MobA-like NTP transferase domain: notes on a designed minibinder

The most distinctive residue of this site is an arginine on a strand of the target, a MobA-like NTP transferase domain-containing protein. Its positive charge invites an acidic partner, while the loops and strands around it offer small polar side chains, exposed backbone and a few greasy patches. Both the structures and the outcomes below are computed: predicted complexes, and ratings of their interfaces, stand in for any measurement of binding.

Target sequence: MKAIILAAGLGSRLGSLGKNTPKGMITVFGKTLLERQIEIFQNCGINDITIVTGHNSNSINFPNVNYIKNNNYATTNMNESLFCAREKFDDSILISYSDIIYEQKIIEQLLQSKFDFSIGIRLNWKESYENRLQHPLSEAENVIIENQKIIYLRKNLLTCTQDQKIGEFLGLMKLTKKGSNELLNKYLELKQNHTKTFHSSESLEKAYLTDMLQEMIDSGSTLNPVILNHLWFEIDTTEDLKRAEKSLKI
Starting minibinder, 87 residues: SLIEAMELFLQHATFLQHARQRLQEKIEEFRKNPSEDSRRRVRNAMRPFRLSQRDFEVQLDDLEDALDGDGGDDGDDDGRRRRRRRR

Co-folded model of the target and the binder:
Amino acid sequence: MKAIILAAGLGSRLGSLGKNTPKGMITVFGKTLLERQIEIFQNCGINDITIVTGHNSNSINFPNVNYIKNNNYATTNMNESLFCAREKFDDSILISYSDIIYEQKIIEQLLQSKFDFSIGIRLNWKESYENRLQHPLSEAENVIIENQKIIYLRKNLLTCTQDQKIGEFLGLMKLTKKGSNELLNKYLELKQNHTKTFHSSESLEKAYLTDMLQEMIDSGSTLNPVILNHLWFEIDTTEDLKRAEKSLKI
Amino acid sequence: SLIEAMELFLQHATFLQHARQRLQEKIEEFRKNPSEDSRRRVRNAMRPFRLSQRDFEVQLDDLEDALDGDGGDDGDDDGRRRRRRRR
């Protein structure tokens, strides 16, 4: 199994703490978010770790990690960053956002899933937004779940039927070798043939991972939610940092 | 707040526009090459369109409430669950 961490984003919303710093280099109790993820992955037996970098990539320099730069980080989004590491899609893959912090049990639970597309989600996601004044619900990446399958993904989902639930995508997913090959093959086809809008995004180049995952659903792939209930935080604002420090105490 | 309601409205208006465009594209693909696969792709595009239409109507109602000064409790509750009050 290989791991890919998406670290090409800008840290502009963290005030003086995160100004022009890659979000993954923000520290909690003396360790960066990236360092914490690398340690968790290694503890789980994942040693082939790749970080996809963008802005200020020279500030990221951990030992025993592969680096791939998205040279188009200023004009592209998470999906393009993921496929900068397309050479790693020859195995099962763990994919993680860089601006999140979580307990090791989150990864242990995700790794127990045997589905080709295992998507880390939580169902009680609204509670985490009640006190996030600087990170509105419009930024939440949501999923609709029906019959133990994800049927739709988009930011800020508001409604569902009685047989459906709305959850939040946690920026964590695991693919089998078969799943990683399916995802890569679809992306390569899209790069050759796709024009105009791409699901919720104005273009393929601007797509979120949720847009790419929606494309896989539309193509006939099954996406399975993995309900993750252990501590997990997204670090985007100074409020988020304070909340994580209060809860994690590590 | 009024600005947040406007931003959410614009976000959902964009979602609806994209869902309509994809549905139109899949209908055109079916017209050119009718098949079980192209029919399935039209049906798959209909679900996002129906969902985006419902969510858009929720956000339109929320924007109207914010403009009318409904003064709603925008503190503790998720505003997207608030029902629009009639005048």

That arginine is R154. In the starting model, binder D55 on helix 2 formed a salt bridge with it and hydrogen bonded to the backbone of target L158 and T159. Helix 1 ran along R154, N156 and the T197–S201 loop, while R40 and N44 on helix 2 reached the backbone of D218. This was the first baseline.

The first design combined L51F+D55Y+R80Q. L51 had packed against target I144, Y152 and L157, D55 had held R154, and R80 on helix 3 had lain against W125 and L158 with a hydrogen bond to the backbone of L157. The design is expected to be a far weaker binder, and the baseline stood. The model gave no reliable placement, so new contacts cannot be read. Losing the negative charge opposite R154 is a plausible cause, but the three substitutions were not separated.

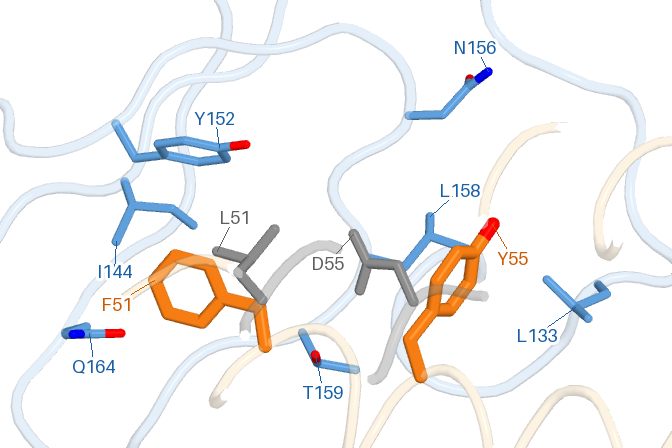
Close-up of L51F and D55Y, old side chains gray and new ones orange, with target residues including I144, Y152, L158 and T159 in blue. Each close-up shows one of several predicted models, with close polar atoms joined by dashes; the text follows the consensus of the predictions, so the two can differ.

L8H+N44R+R81K came next. L8 had only grazed target N156, N44 had hydrogen bonded to the backbone of D218, and R81 had touched nothing steadily. The prediction put this design level with the baseline, which was kept. H8 now packed on S138, and R44 lay against D218 and G220. The binder also shifted, with H12 trading its hydrogen bond to N156 for one to R154. Perhaps R44 kept enough contact near acidic D218 to replace what N44 had supplied.

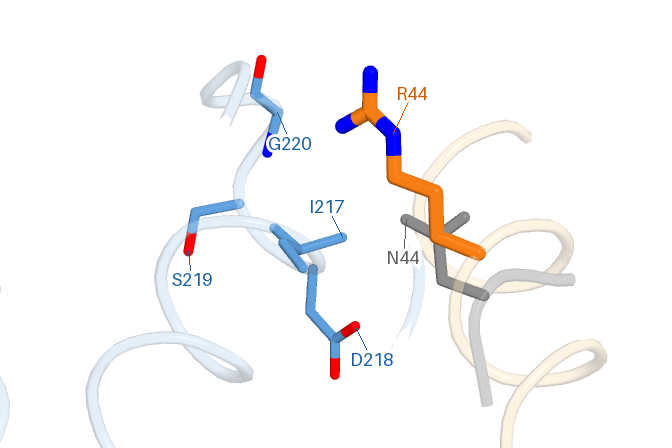
Close-up of N44R, with target I217, D218, S219 and G220 drawn.

The following design carried R54Q+D76K. R54 on helix 2 had hydrogen bonded to target T159, while D76 on helix 3 had no steady contact. No real change in binding is expected, and neither substitution was carried forward. Q54 made only slight contact with T159, and K76 remained free of the target. The R54 hydrogen bond was probably worth little, since D55 also served T159.

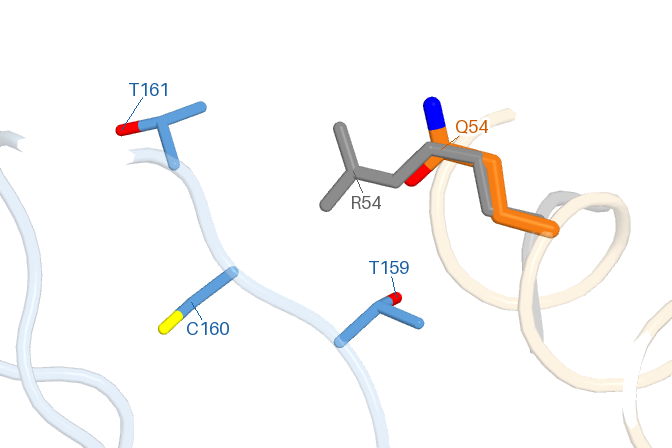
Close-up of R54Q, with target T159, C160 and T161 drawn.

H12I+D55A+R80M changed three contacting positions. H12 on helix 1 had hydrogen bonded to N156 and packed on L158; D55 and R80 had the contacts already described. This design came out far behind in the prediction, leaving the baseline unchanged. Again no trustworthy pose emerged. Alanine has no charge to offer R154, which may explain much of the drop, though H12I and R80M could have contributed.

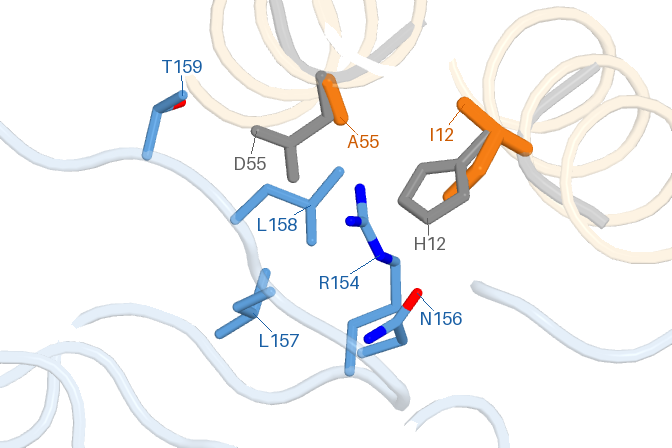
Close-up of H12I and D55A, the variant laid onto the earlier design's pose, with target R154, N156, L157, L158 and T159 drawn.

R86I was tried alone. R86 sits towards the end of helix 3 and had no steady contact with the target. The design is predicted to bind about as well as the baseline, which stayed in place. I86 made no steady contact either; the pose moved and R54 lost its hydrogen bond to T159. A position that does not touch the target would be expected to matter little.

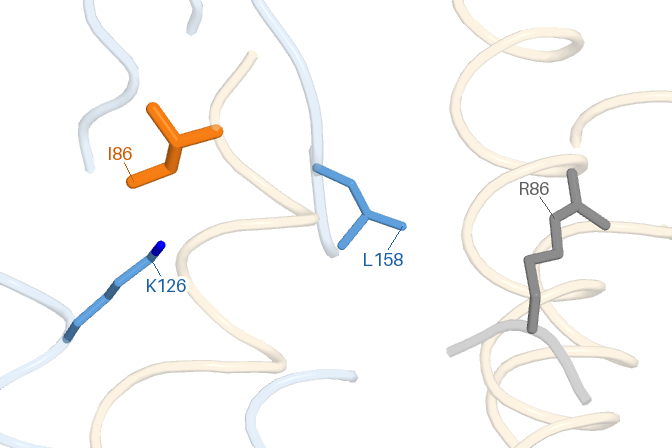
Close-up of R86I, the old binder laid onto the new pose, with target K126 and L158 drawn.

R80E isolated the helix 3 position that had packed on W125 and L158 and hydrogen bonded to the backbone of L157. Even so, the prediction showed no clear difference, and R80 stayed in the baseline. E80 had no steady target contact in a shifted pose. The contacts of R80 therefore seem dispensable.

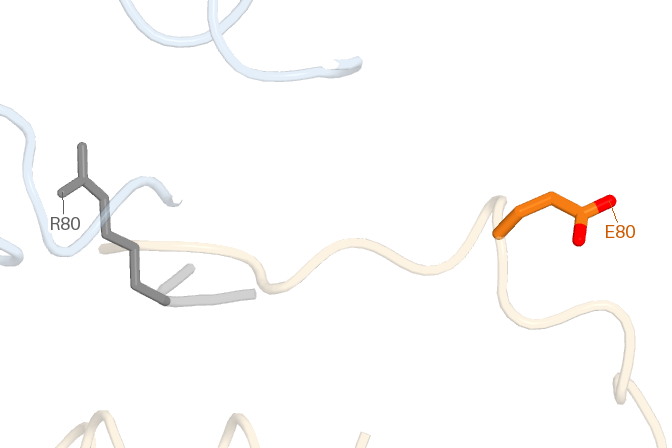
Close-up of R80E, the old binder laid onto the new pose; no target residue is close enough to be drawn.

F15Y+R80V paired that position with one on helix 1, where F15 had packed on target R154 and S200. This design is expected to be a stronger binder, so Y15 and V80 both entered the baseline. Y15 kept the same packing, V80 touched nothing steadily, and R22 gained a salt bridge with D218 as the pose shifted. These contacts do not show which substitution helped.

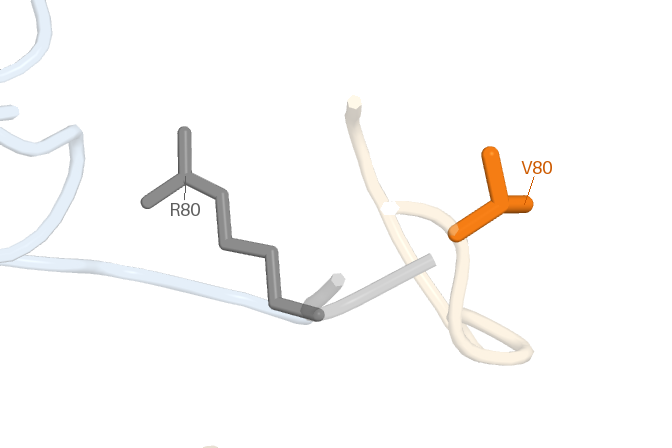
Close-up of R80V, the old binder laid onto the new pose; no target residue is close enough to be drawn.

On the new baseline, Y15F+L51K+R85F was tested. Y15 had packed on R154 and S200, L51 on I144 and Y152, and R85 on helix 3 had no steady contact. The design came out far behind in the prediction and the baseline was retained. No dependable pose was available. A charged lysine may suit the greasy surroundings of I144 poorly, but the combination leaves that unproven.

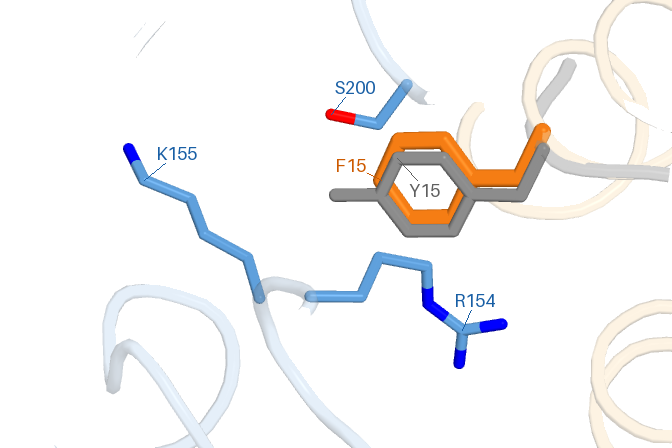
Close-up of Y15F, the variant laid onto the earlier design's pose, with target R154, K155 and S200 drawn.

H18E+E25P altered helix 1 twice. H18 had packed on T197 and S201 and hydrogen bonded to the backbone of H199 and S200; E25 had made only marginal contact with K196. The pair is expected to be a weaker binder, and was not kept. Its contacts could not be placed with confidence. Proline tends to disrupt a helix, so E25P is a natural suspect, but H18E cannot be cleared.

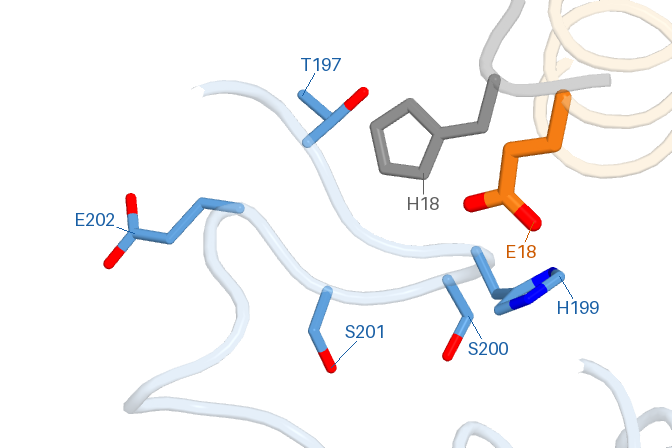
Close-up of H18E, with target T197, H199, S200, S201 and E202 drawn.

R86I then returned on the baseline carrying Y15 and V80, where R86 still had no steady contact. The two were predicted to be equivalent, and the baseline did not change. I86 remained clear of the target, in keeping with a position outside the interface.

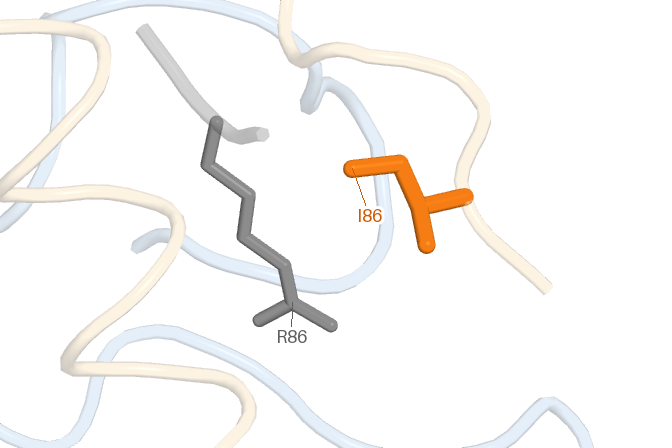
Close-up of R86I, the old binder laid onto the new pose; no target residue is close enough to be drawn.

E25D+P48Q+L51Y touched both contacting helices. E25 had barely met K196, P48 on helix 2 had packed on Y152, and L51 had packed on I144 and Y152. The design came out ahead in the prediction, and all three substitutions joined the baseline. Q48 still packed on Y152 but also reached Q214 and hydrogen bonded to D218. Y51 kept its packing and added a hydrogen bond to Q164, while D25 had no steady contact. R40 gained contacts with S219 and G220, though N44 lost its hydrogen bond to D218. The new polar groups on helix 2 probably helped, but their shares are unknown.

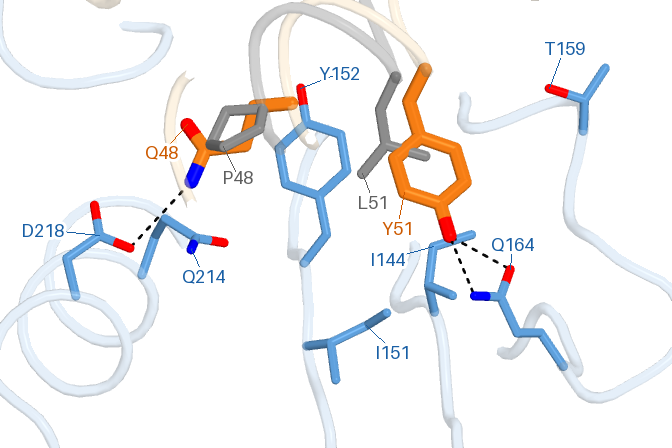
Close-up of P48Q and L51Y, with target residues including I144, Y152, Q164, Q214 and D218 drawn.

Y15F+R82K followed. Y15 packed on R154, and R82 on helix 3 had no steady contact. Little or no change in binding is expected, so Y15 and R82 remained. F15 packed on R154 and K155, K82 stayed free, and Q11 gained a hydrogen bond to N156. Both aromatic rings can cover this patch, which may be why the swap cost little.

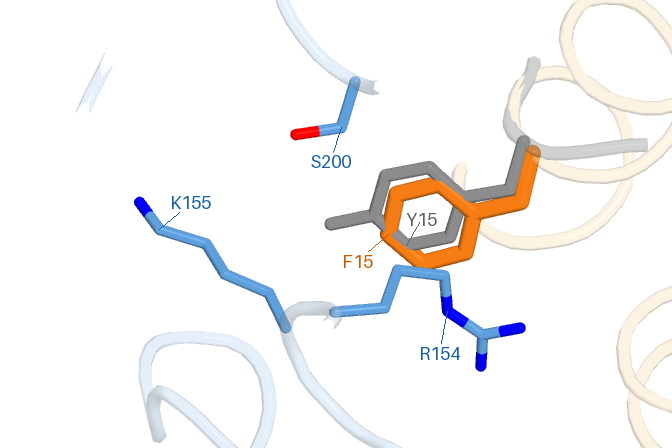
Close-up of Y15F, with target R154, K155 and S200 drawn.

R86I was also tried on this later baseline, with R86 still out of steady contact. The prediction again separated the two by nothing clear, and R86 stayed. I86 did not reach the target. S52 gained a hydrogen bond to Y152, without a visible benefit.

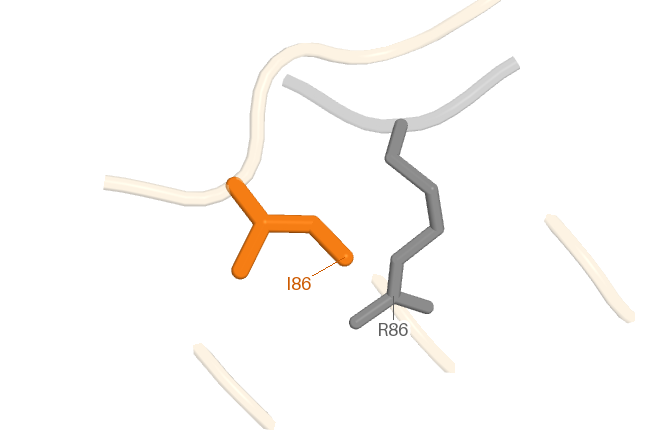
Close-up of R86I, the old binder laid onto the new pose; no target residue is close enough to be drawn.

R40H replaced an arginine that hydrogen bonded to the backbone of D218 and S219 and packed on S219 and G220. The design is expected to bind much like the baseline, which was left as it was. H40 had no steady contact, and neighboring R41 lost its salt bridge with E215. It also moved away from the like charge of K186, which might have offset some of the loss.

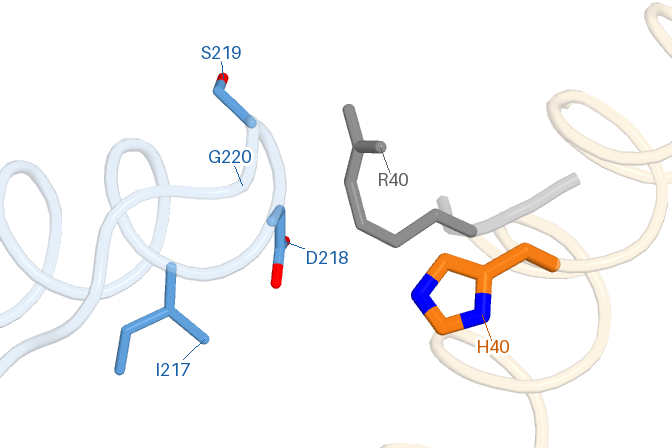
Close-up of R40H, with target I217, D218, S219 and G220 drawn.

H18F was a single substitution on helix 1, where H18 now made only light contact with T197, H199 and S200. It is predicted to be a stronger binder, and F18 was carried forward. The phenylalanine packed on T197, S200, S201 and E202. Its larger hydrophobic surface probably covers this loop better than histidine did.

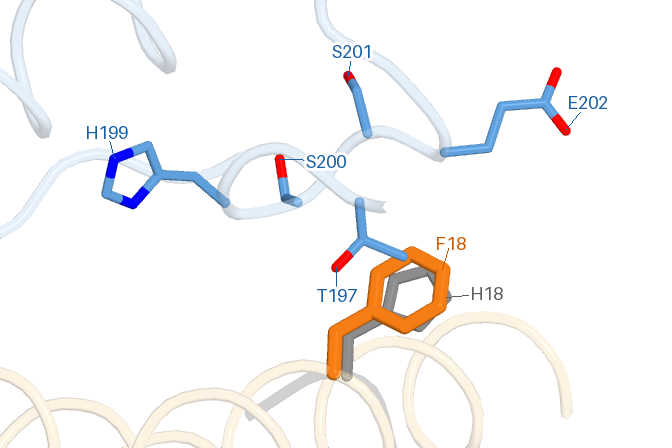
Close-up of H18F, with target T197, H199, S200, S201 and E202 drawn.

Y15F was finally tested alone, replacing a tyrosine packed on R154 and S200. No clear gain or loss was predicted, and Y15 stayed. F15 packed on R154, K155 and S200, while H12 exchanged its hydrogen bond to N156 for one to R154. The hydroxyl of Y15 seems to add little here.

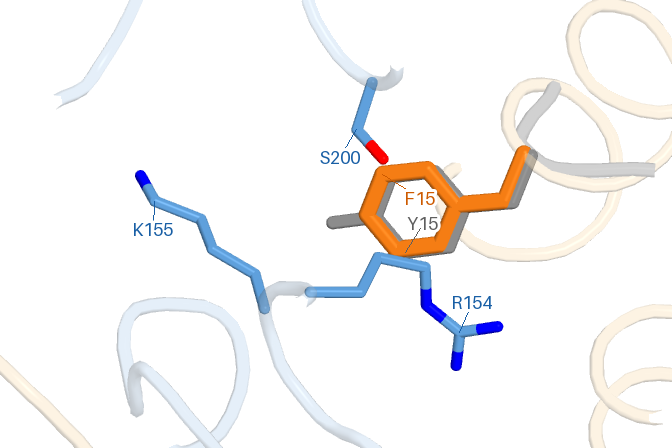
Close-up of Y15F, with target R154, K155 and S200 drawn.

The overall best was therefore the H18F design, carrying F15Y+H18F+E25D+P48Q+L51Y+R80V relative to the start. It is predicted to be a far stronger binder than the starting design, with a confidently modelled interface.

Final sequence: SLIEAMELFLQHATYLQFARQRLQDKIEEFRKNPSEDSRRRVRNAMRQFRYSQRDFEVQLDDLEDALDGDGGDDGDDDGVRRRRRRR

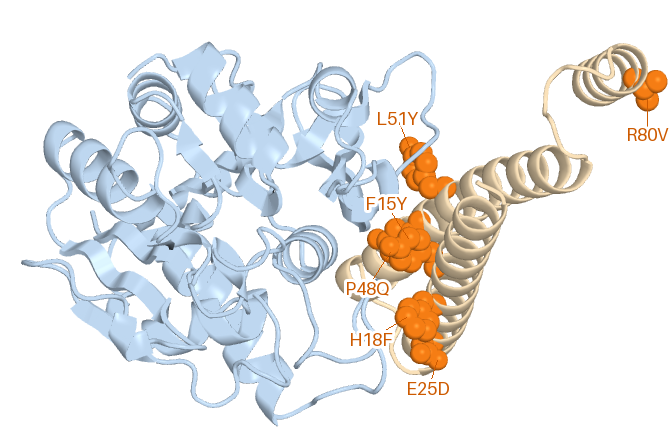
The whole final complex, target pale blue and binder pale orange, with the side chains that differ from the start as orange spheres.

For this target, the predictions favor a binder whose helices 1 and 2 carry the interface. Position 55 should probably stay acidic to pair with R154: both designs that removed the charge fell far behind, though always with other changes. Position 18 favors a phenylalanine against the T197–E202 loop, the clearest single gain; glutamate there is doubtful, having been tried only alongside a helix proline. Position 15 wants an aromatic ring, with tyrosine and phenylalanine about equal. At 51, tyrosine can combine packing on I144 and Y152 with a hydrogen bond to Q164, and at 48 glutamine can reach Q214 and D218, though these two gained together with E25D. Lysine at 51 is best avoided, with the caution that it too was never isolated. H12 is worth keeping for N156 and L158, since its only replacement came in a failed combination. Positions 40, 44 and 54 touch the target but tolerated the changes tried, and 80 and 86 appear free to vary, at least to the residues tested singly. More contacts alone did not reliably improve the prediction; a ring over the loop and a charge matched to R154 look like better places to begin.